# Substitutions in a minibinder against TsaE

The target was the tRNA threonylcarbamoyladenosine biosynthesis protein TsaE from Bacteroidota.

Target sequence: MQFEAKSLEDLKQLAPVLAELIPKGVVLFQGDMGAGKTTTISALCEAWGVVTPVQSPTFSLVNEYETLNGETIFHFDFYRLEDEEEAMDMGYEDYFWSGNRCLVEWPEKIPTLLPKTFTLVRISVSDGIRTIQLRLP

Starting binder sequence: SNNMSPKEILEAHQEILEAFEEFVEDFRRRMDPGSEADQRLLAQYNEILNAMTTIEFFLLYLVAKQ

Backbone model:
Amino acid sequence: MQFEAKSLEDLKQLAPVLAELIPKGVVLFQGDMGAGKTTTISALCEAWGVVTPVQSPTFSLVNEYETLNGETIFHFDFYRLEDEEEAMDMGYEDYFWSGNRCLVEWPEKIPTLLPKTFTLVRISVSDGIRTIQLRLP
Amino acid sequence: SNNMSPKEILEAHQEILEAFEEFVEDFRRRMDPGSEADQRLLAQYNEILNAMTTIEFFLLYLVAKQ
């Protein structure tokens, strides 16, 4: 499935549609630096009921959010990861198999650790227009 | 000798993945959503797509390490 967003307002309007389609579990966000991965994650989290600020984790590798309904969302960013062992050391498996949403930026940093079942969100920018490609499990 | 470099392997894989993504999308549009058999085929196609995406990410990882 493919969607376009010409502005932040388009993305905020699109986010509830994407949020309804994306099942619980691991969601991989692939795209170049500055493509809008974290912005898209923030809009999705808001649609799922997160009211606290959503920002990319840097040194901790993972941030945890709670929705108004008491659900947990984990947000990973592997950009700074130097070795897959760092993800193993922080216990990524406990998050990925928890049954909670795991929103993963830079999944190509952990290619041997990815689960067999995931949602893929690819984000690209061309001529100022963001294209979001969604592939469900 | 005419061996493929990691970058050439990545590009070849991405072309195949893109073609299969188009095939699966076309199947999704034409399938009977109420067909149990069609739903099972779609699930199998998505499993293949996920495996191919994981391979793509591994190739990206190898190319980046050069």

All structures and effects on binding were computational predictions, not measurements.

## 1. F57V

With F57V applied to the starting design, the first template, predicted binding was greatly reduced. Binder F57, on helix 2, had rested against target Q30, P107, E108 and L114, whereas the mutant could not be placed reliably. The short, branched valine probably could not span the surface covered by the ring.

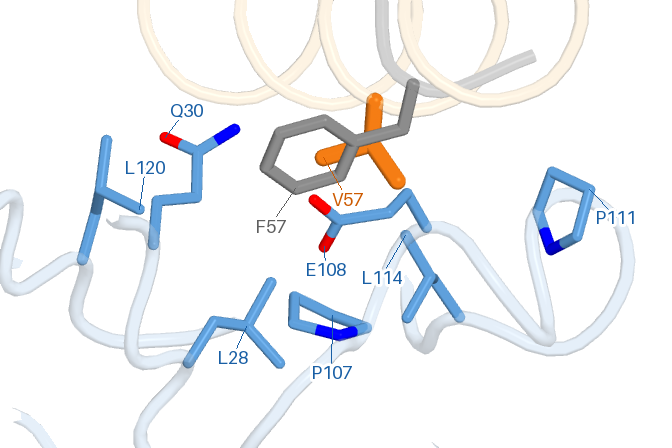
F57V (old side chain gray, new orange) beside target Q30, P107, E108 and L114 (blue). In every panel, a dashed line is a polar contact in that particular model; the text counts only contacts that most of the models share.

## 2. L17Y/L49F/K65I

Our model estimated that L17Y/L49F/K65I sharply diminished binding. Binder L49 had lain against target R135 and formed a backbone hydrogen bond to it, while binder L17 and K65 only grazed the target. No dependable binding mode remained. Larger rings may have crowded target R135, although no substitution was tested alone.

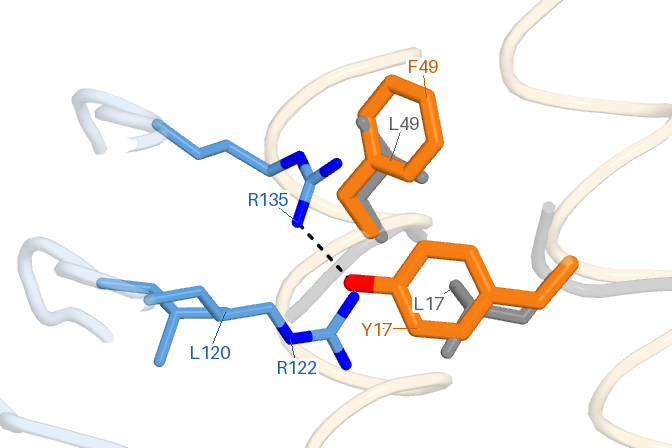
L17Y and L49F near target L120, R122 and R135.

## 3. E25V/L49S/E56Q

Set against the template, E25V/L49S/E56Q was inferior in predicted binding. Binder S49 preserved the contacts with target R135, and binder E25 had been marginal. Neutral Q56, however, lost the binder's salt bridge from that position to target R122. This plausibly contributed, even though binder E21 now paired with that arginine.

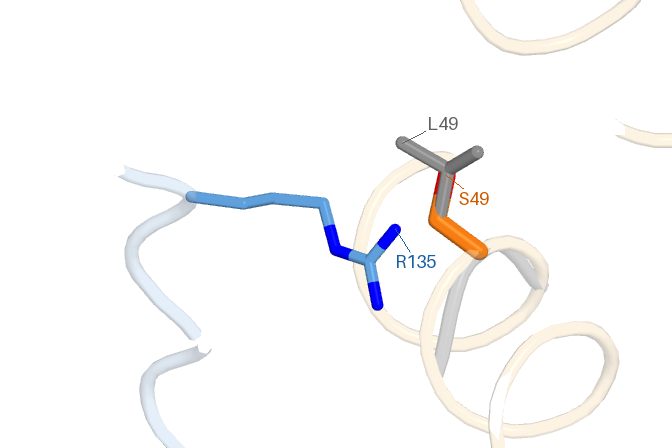
L49S beside target R135.

## 4. T54A/E56W/F57H

With T54A/E56W/F57H, modelled binding fell steeply, and the complex became uncertain. The binder lost both the carboxylate paired with target R122 and the phenyl ring covering target P107 and L114. Histidine is aromatic but more polar than phenylalanine, so it may have suited that patch poorly.

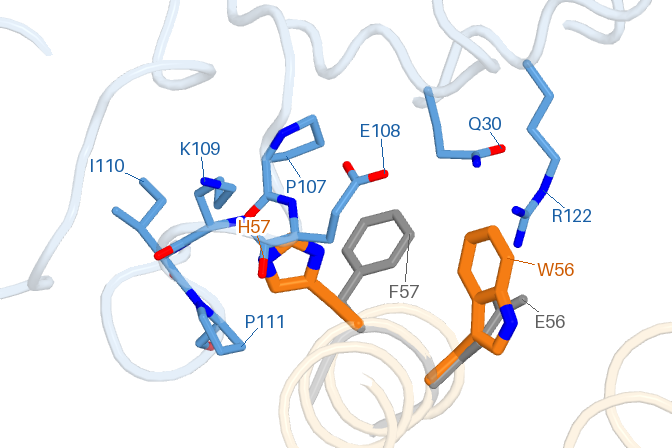
F57H and E56W, superposed on the template's pose, near target Q30, P107, E108 and R122.

## 5. N46V/T53F/F58S

The model estimated that N46V/T53F/F58S greatly weakened binding. Binder N46 had touched target P137, binder F58 had covered target P111 and T112, and binder T53 had contacted target F118 while hydrogen bonding to target R135. The mutant had no reliable placement, possibly because a bulky ring replaced the small, hydroxyl-bearing threonine.

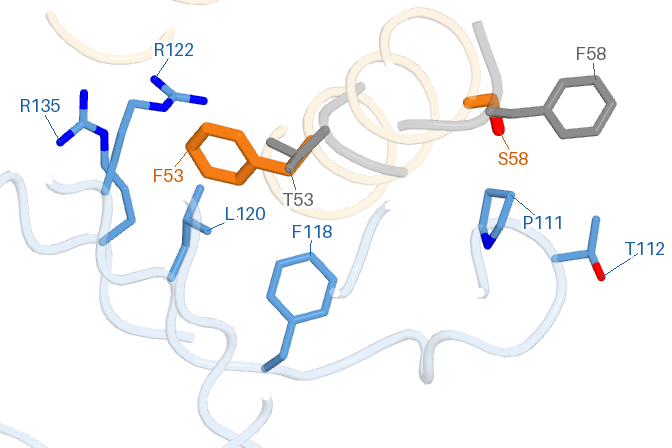
T53F and F58S with target P111, T112, F118 and R135.

## 6. E56D/F58M/K65R

Compared with the template, E56D/F58M/K65R was predicted to bind less well. Binder M58 and R65 kept their predecessors' contacts, but D56 merely brushed target Q30, and target R122 again paired with binder E21. Aspartate is one methylene shorter than glutamate, suggesting that position 56 needed reach as well as charge.

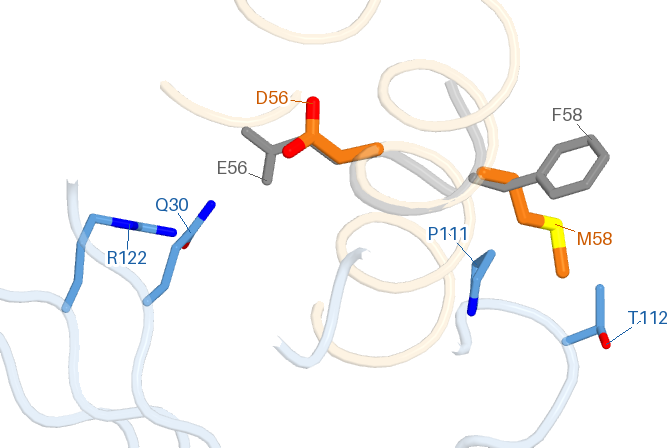
F58M and E56D with target Q30, P111, T112 and R122.

## 7. L60M

With L60M applied, predicted binding was enhanced, and this mutant became the template. Binder L60 had made no consistent contact, whereas M60 settled against target E108. The longer, flexible methionine presumably reached a surface that branched leucine could not; even a glutamate offers nonpolar carbons for packing.

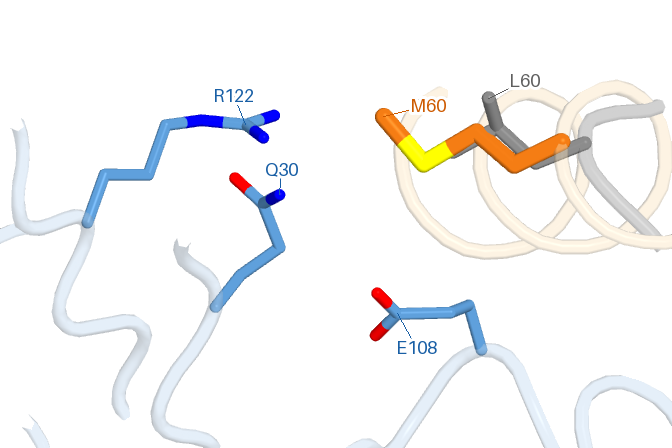
L60M near target Q30, E108 and R122.

## 8. F57N/Y61D/K65H

Our model estimated that F57N/Y61D/K65H severely diminished binding, leaving the binder's position unresolved. Binder F57 and Y61 had together covered much of the target stretch from P107 to L114, with the tyrosine against K109 and P111. Small polar side chains probably could not replace this aromatic surface.

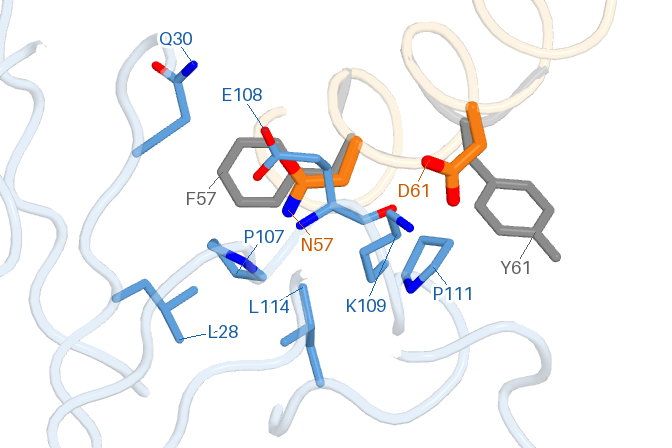
F57N and Y61D, superposed on the template's pose, near target P107, K109, P111 and L114.

## 9. N50S/T53L/F58W

The N50S/T53L/F58W mutant was far inferior to the template in computed binding and gave no trustworthy complex. Binder N50 had lain against target F118 and hydrogen bonded to target R135 and the K116 backbone. Shortening it while removing the hydroxyl of binder T53 may have dismantled this polar network, although the tryptophan could also have interfered.

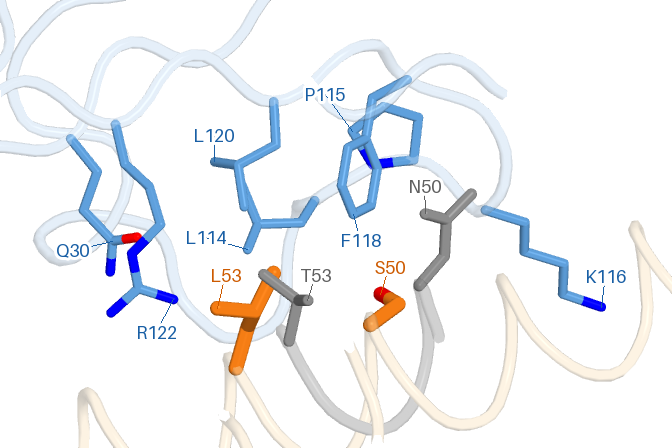
N50S and T53L near target L114, K116, F118 and L120.

## 10. K7E/T54I/F58Q

With K7E/T54I/F58Q, predicted binding was roughly maintained, and the template was retained. Binder I54 packed against target L114 and F118, which threonine had only skimmed. Binder Q58 kept target P111 but lost T112, and binder position 7 stayed out of contact. A gain and a loss may have cancelled, or both may have mattered little.

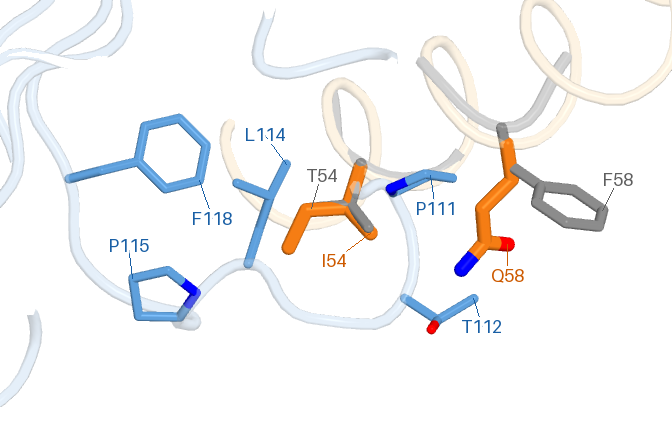
T54I and F58Q with target P111, T112, L114 and F118.

## 11. N50Q/F58M/M60Q

The model estimated that N50Q/F58M/M60Q greatly diminished binding. Binder Q50 hydrogen bonded to the target F118 backbone in place of target K116 and R135. Binder Q60 exchanged packing against target E108 for a hydrogen bond to target Q30, and binder M58 lost target T112. Although binder F57 gained target L28 and P111, the new interactions apparently did not compensate for the old.

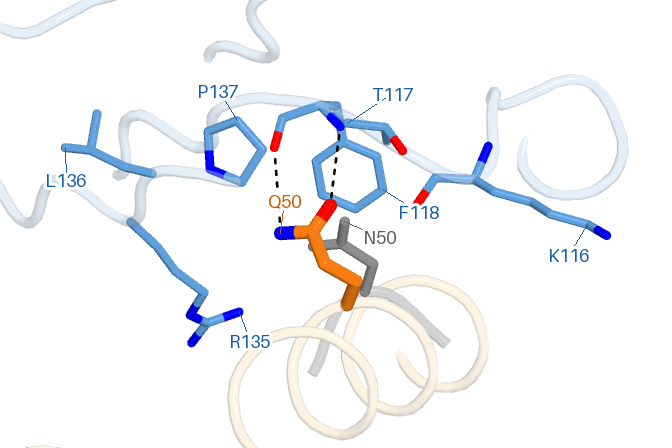
N50Q among target K116, F118 and R135.

## 12. R28I/L49Y/N50I

Against the template, R28I/L49Y/N50I was predicted to bind far more weakly, and no convincing arrangement emerged. Binder R28 had lain outside the interface, making the other substitutions likelier causes. An isoleucine side chain cannot form the hydrogen bonds of binder N50, and tyrosine may have crowded target R135.

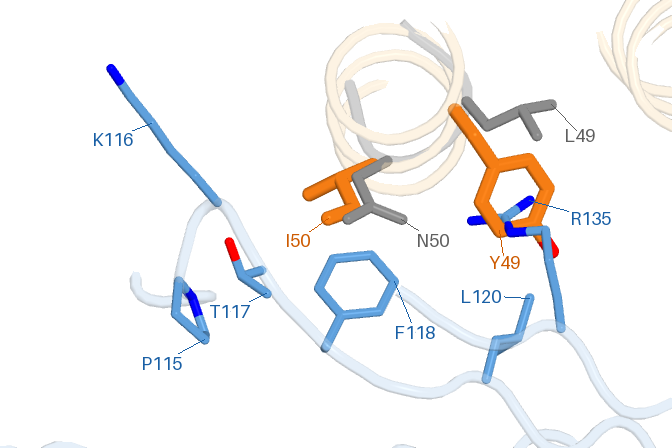
N50I and L49Y, superposed on the template's pose, near target K116, F118 and R135.

## 13. R28E/N46I/T54I

With R28E/N46I/T54I applied, modelled binding was enhanced, and all three substitutions entered the template. Binder I46 stayed against target P137 but gave up a hydrogen bond that N46 had made to its backbone. Binder I54 again met target L114 and F118, while binder E28 made no lasting contact. Hydrophobic packing plausibly helped, but T54I could not be credited alone, particularly as mutant 10 had carried it without a net gain.

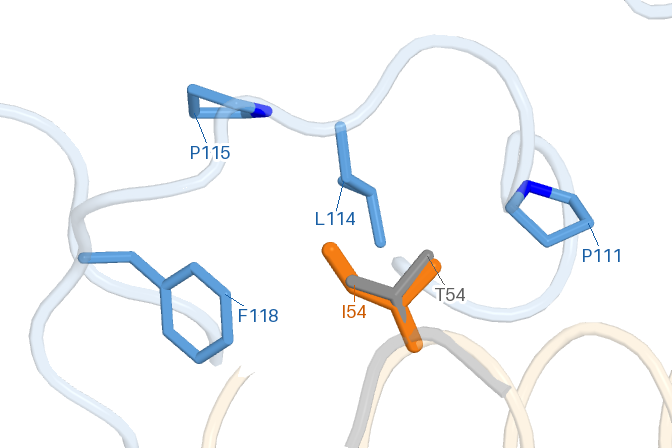
T54I beside target P111, L114, P115 and F118.

## 14. L49W/N50A/F57R

Our model estimated that L49W/N50A/F57R sharply reduced binding. The binder adopted a different pose, with W49 against target L8 and K12, its A50 out of contact and its R57 only grazing target E46. Losing both the amide and the phenyl ring probably left too little to hold the original site.

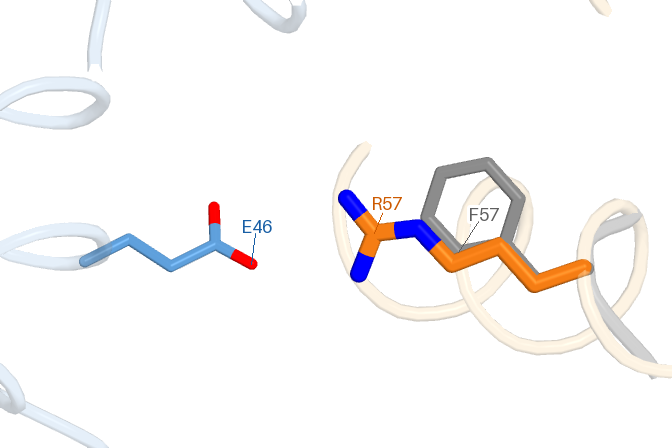
F57R near target E46, with the template binder superposed on the mutant's pose.

## 15. I9Q/I16E/F58Q

Set against the template, I9Q/I16E/F58Q was superior in predicted binding and replaced it. Binder positions 9 and 16, on helix 1, had no stable target contact before or after, and binder Q58 retained target P111 while losing T112. The contacts did not explain the gain. All three substitutions replaced hydrophobic side chains with polar ones, which may have suited exposed positions.

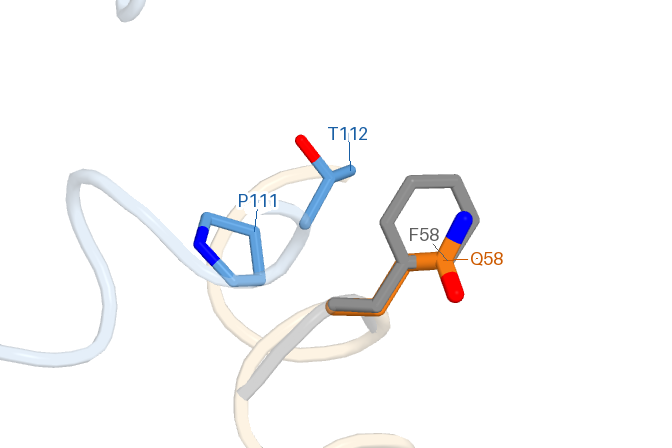
F58Q beside target P111 and T112.

## 16. P6V/H13T/D38Y

With P6V/H13T/D38Y, predicted binding was essentially maintained. None of these binder positions engaged the target in either form, consistent with the lack of effect, and the substitutions were not kept.

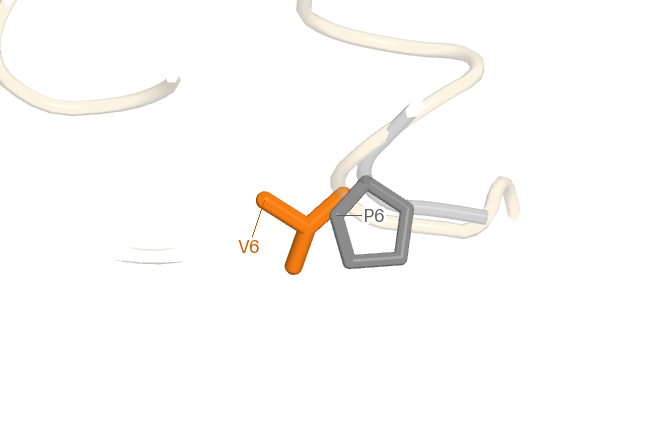
P6V, with no target residue near enough to be drawn.

## 17. E47D

The model estimated that E47D left binding about unchanged, so the template stood. Neither acidic side chain held a target contact. Binder N50 lost its hydrogen bond to the target K116 backbone, suggesting that this bond was dispensable while the asparagine's other contacts persisted.

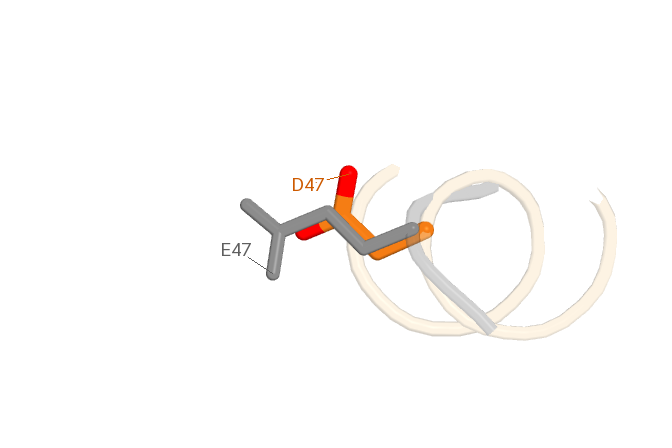
E47D, with no target residue within drawing distance.

## The final design and the preferences of TsaE

Mutant 15 was the best design overall. It carried I9Q/I16E/R28E/N46I/T54I/F58Q/L60M, had a confidently modelled interface and was predicted to bind far better than the starting design.

Final sequence: SNNMSPKEQLEAHQEELEAFEEFVEDFERRMDPGSEADQRLLAQYIEILNAMTIIEFQLMYLVAKQ

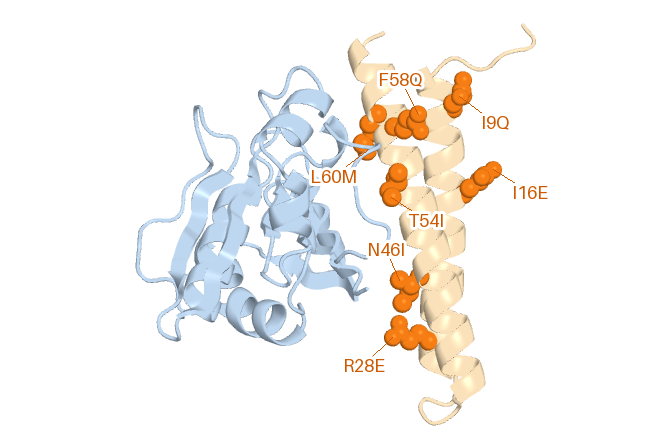
The final complex, with the target pale blue, the binder pale orange and side chains differing from the start as orange spheres.

The predictions favored an interface carried by binder helix 2. Single substitutions gave the clearest evidence, supporting phenylalanine at 57 against target Q30, P107, E108 and L114, and a long, flexible methionine at 60 against target E108.

Combined substitutions pointed less directly to asparagine at binder position 50 and threonine at 53, both contacting target F118 and hydrogen bonding to target R135, and to glutamate at 56 to reach target R122. Binder E21 and L49 completed the contacts around target R135. Along the same helix as F57, the favored binder placed I46 against target P137, I54 against target L114 and F118, and Y61 against target K109 and P111. Position 58 did not need a ring and accepted glutamine.

The predictions disfavored small or polar replacements for binder F57. They also disfavored combinations that shortened or neutralized E56, replaced N50, enlarged T53 or put an aromatic side chain at binder position 49.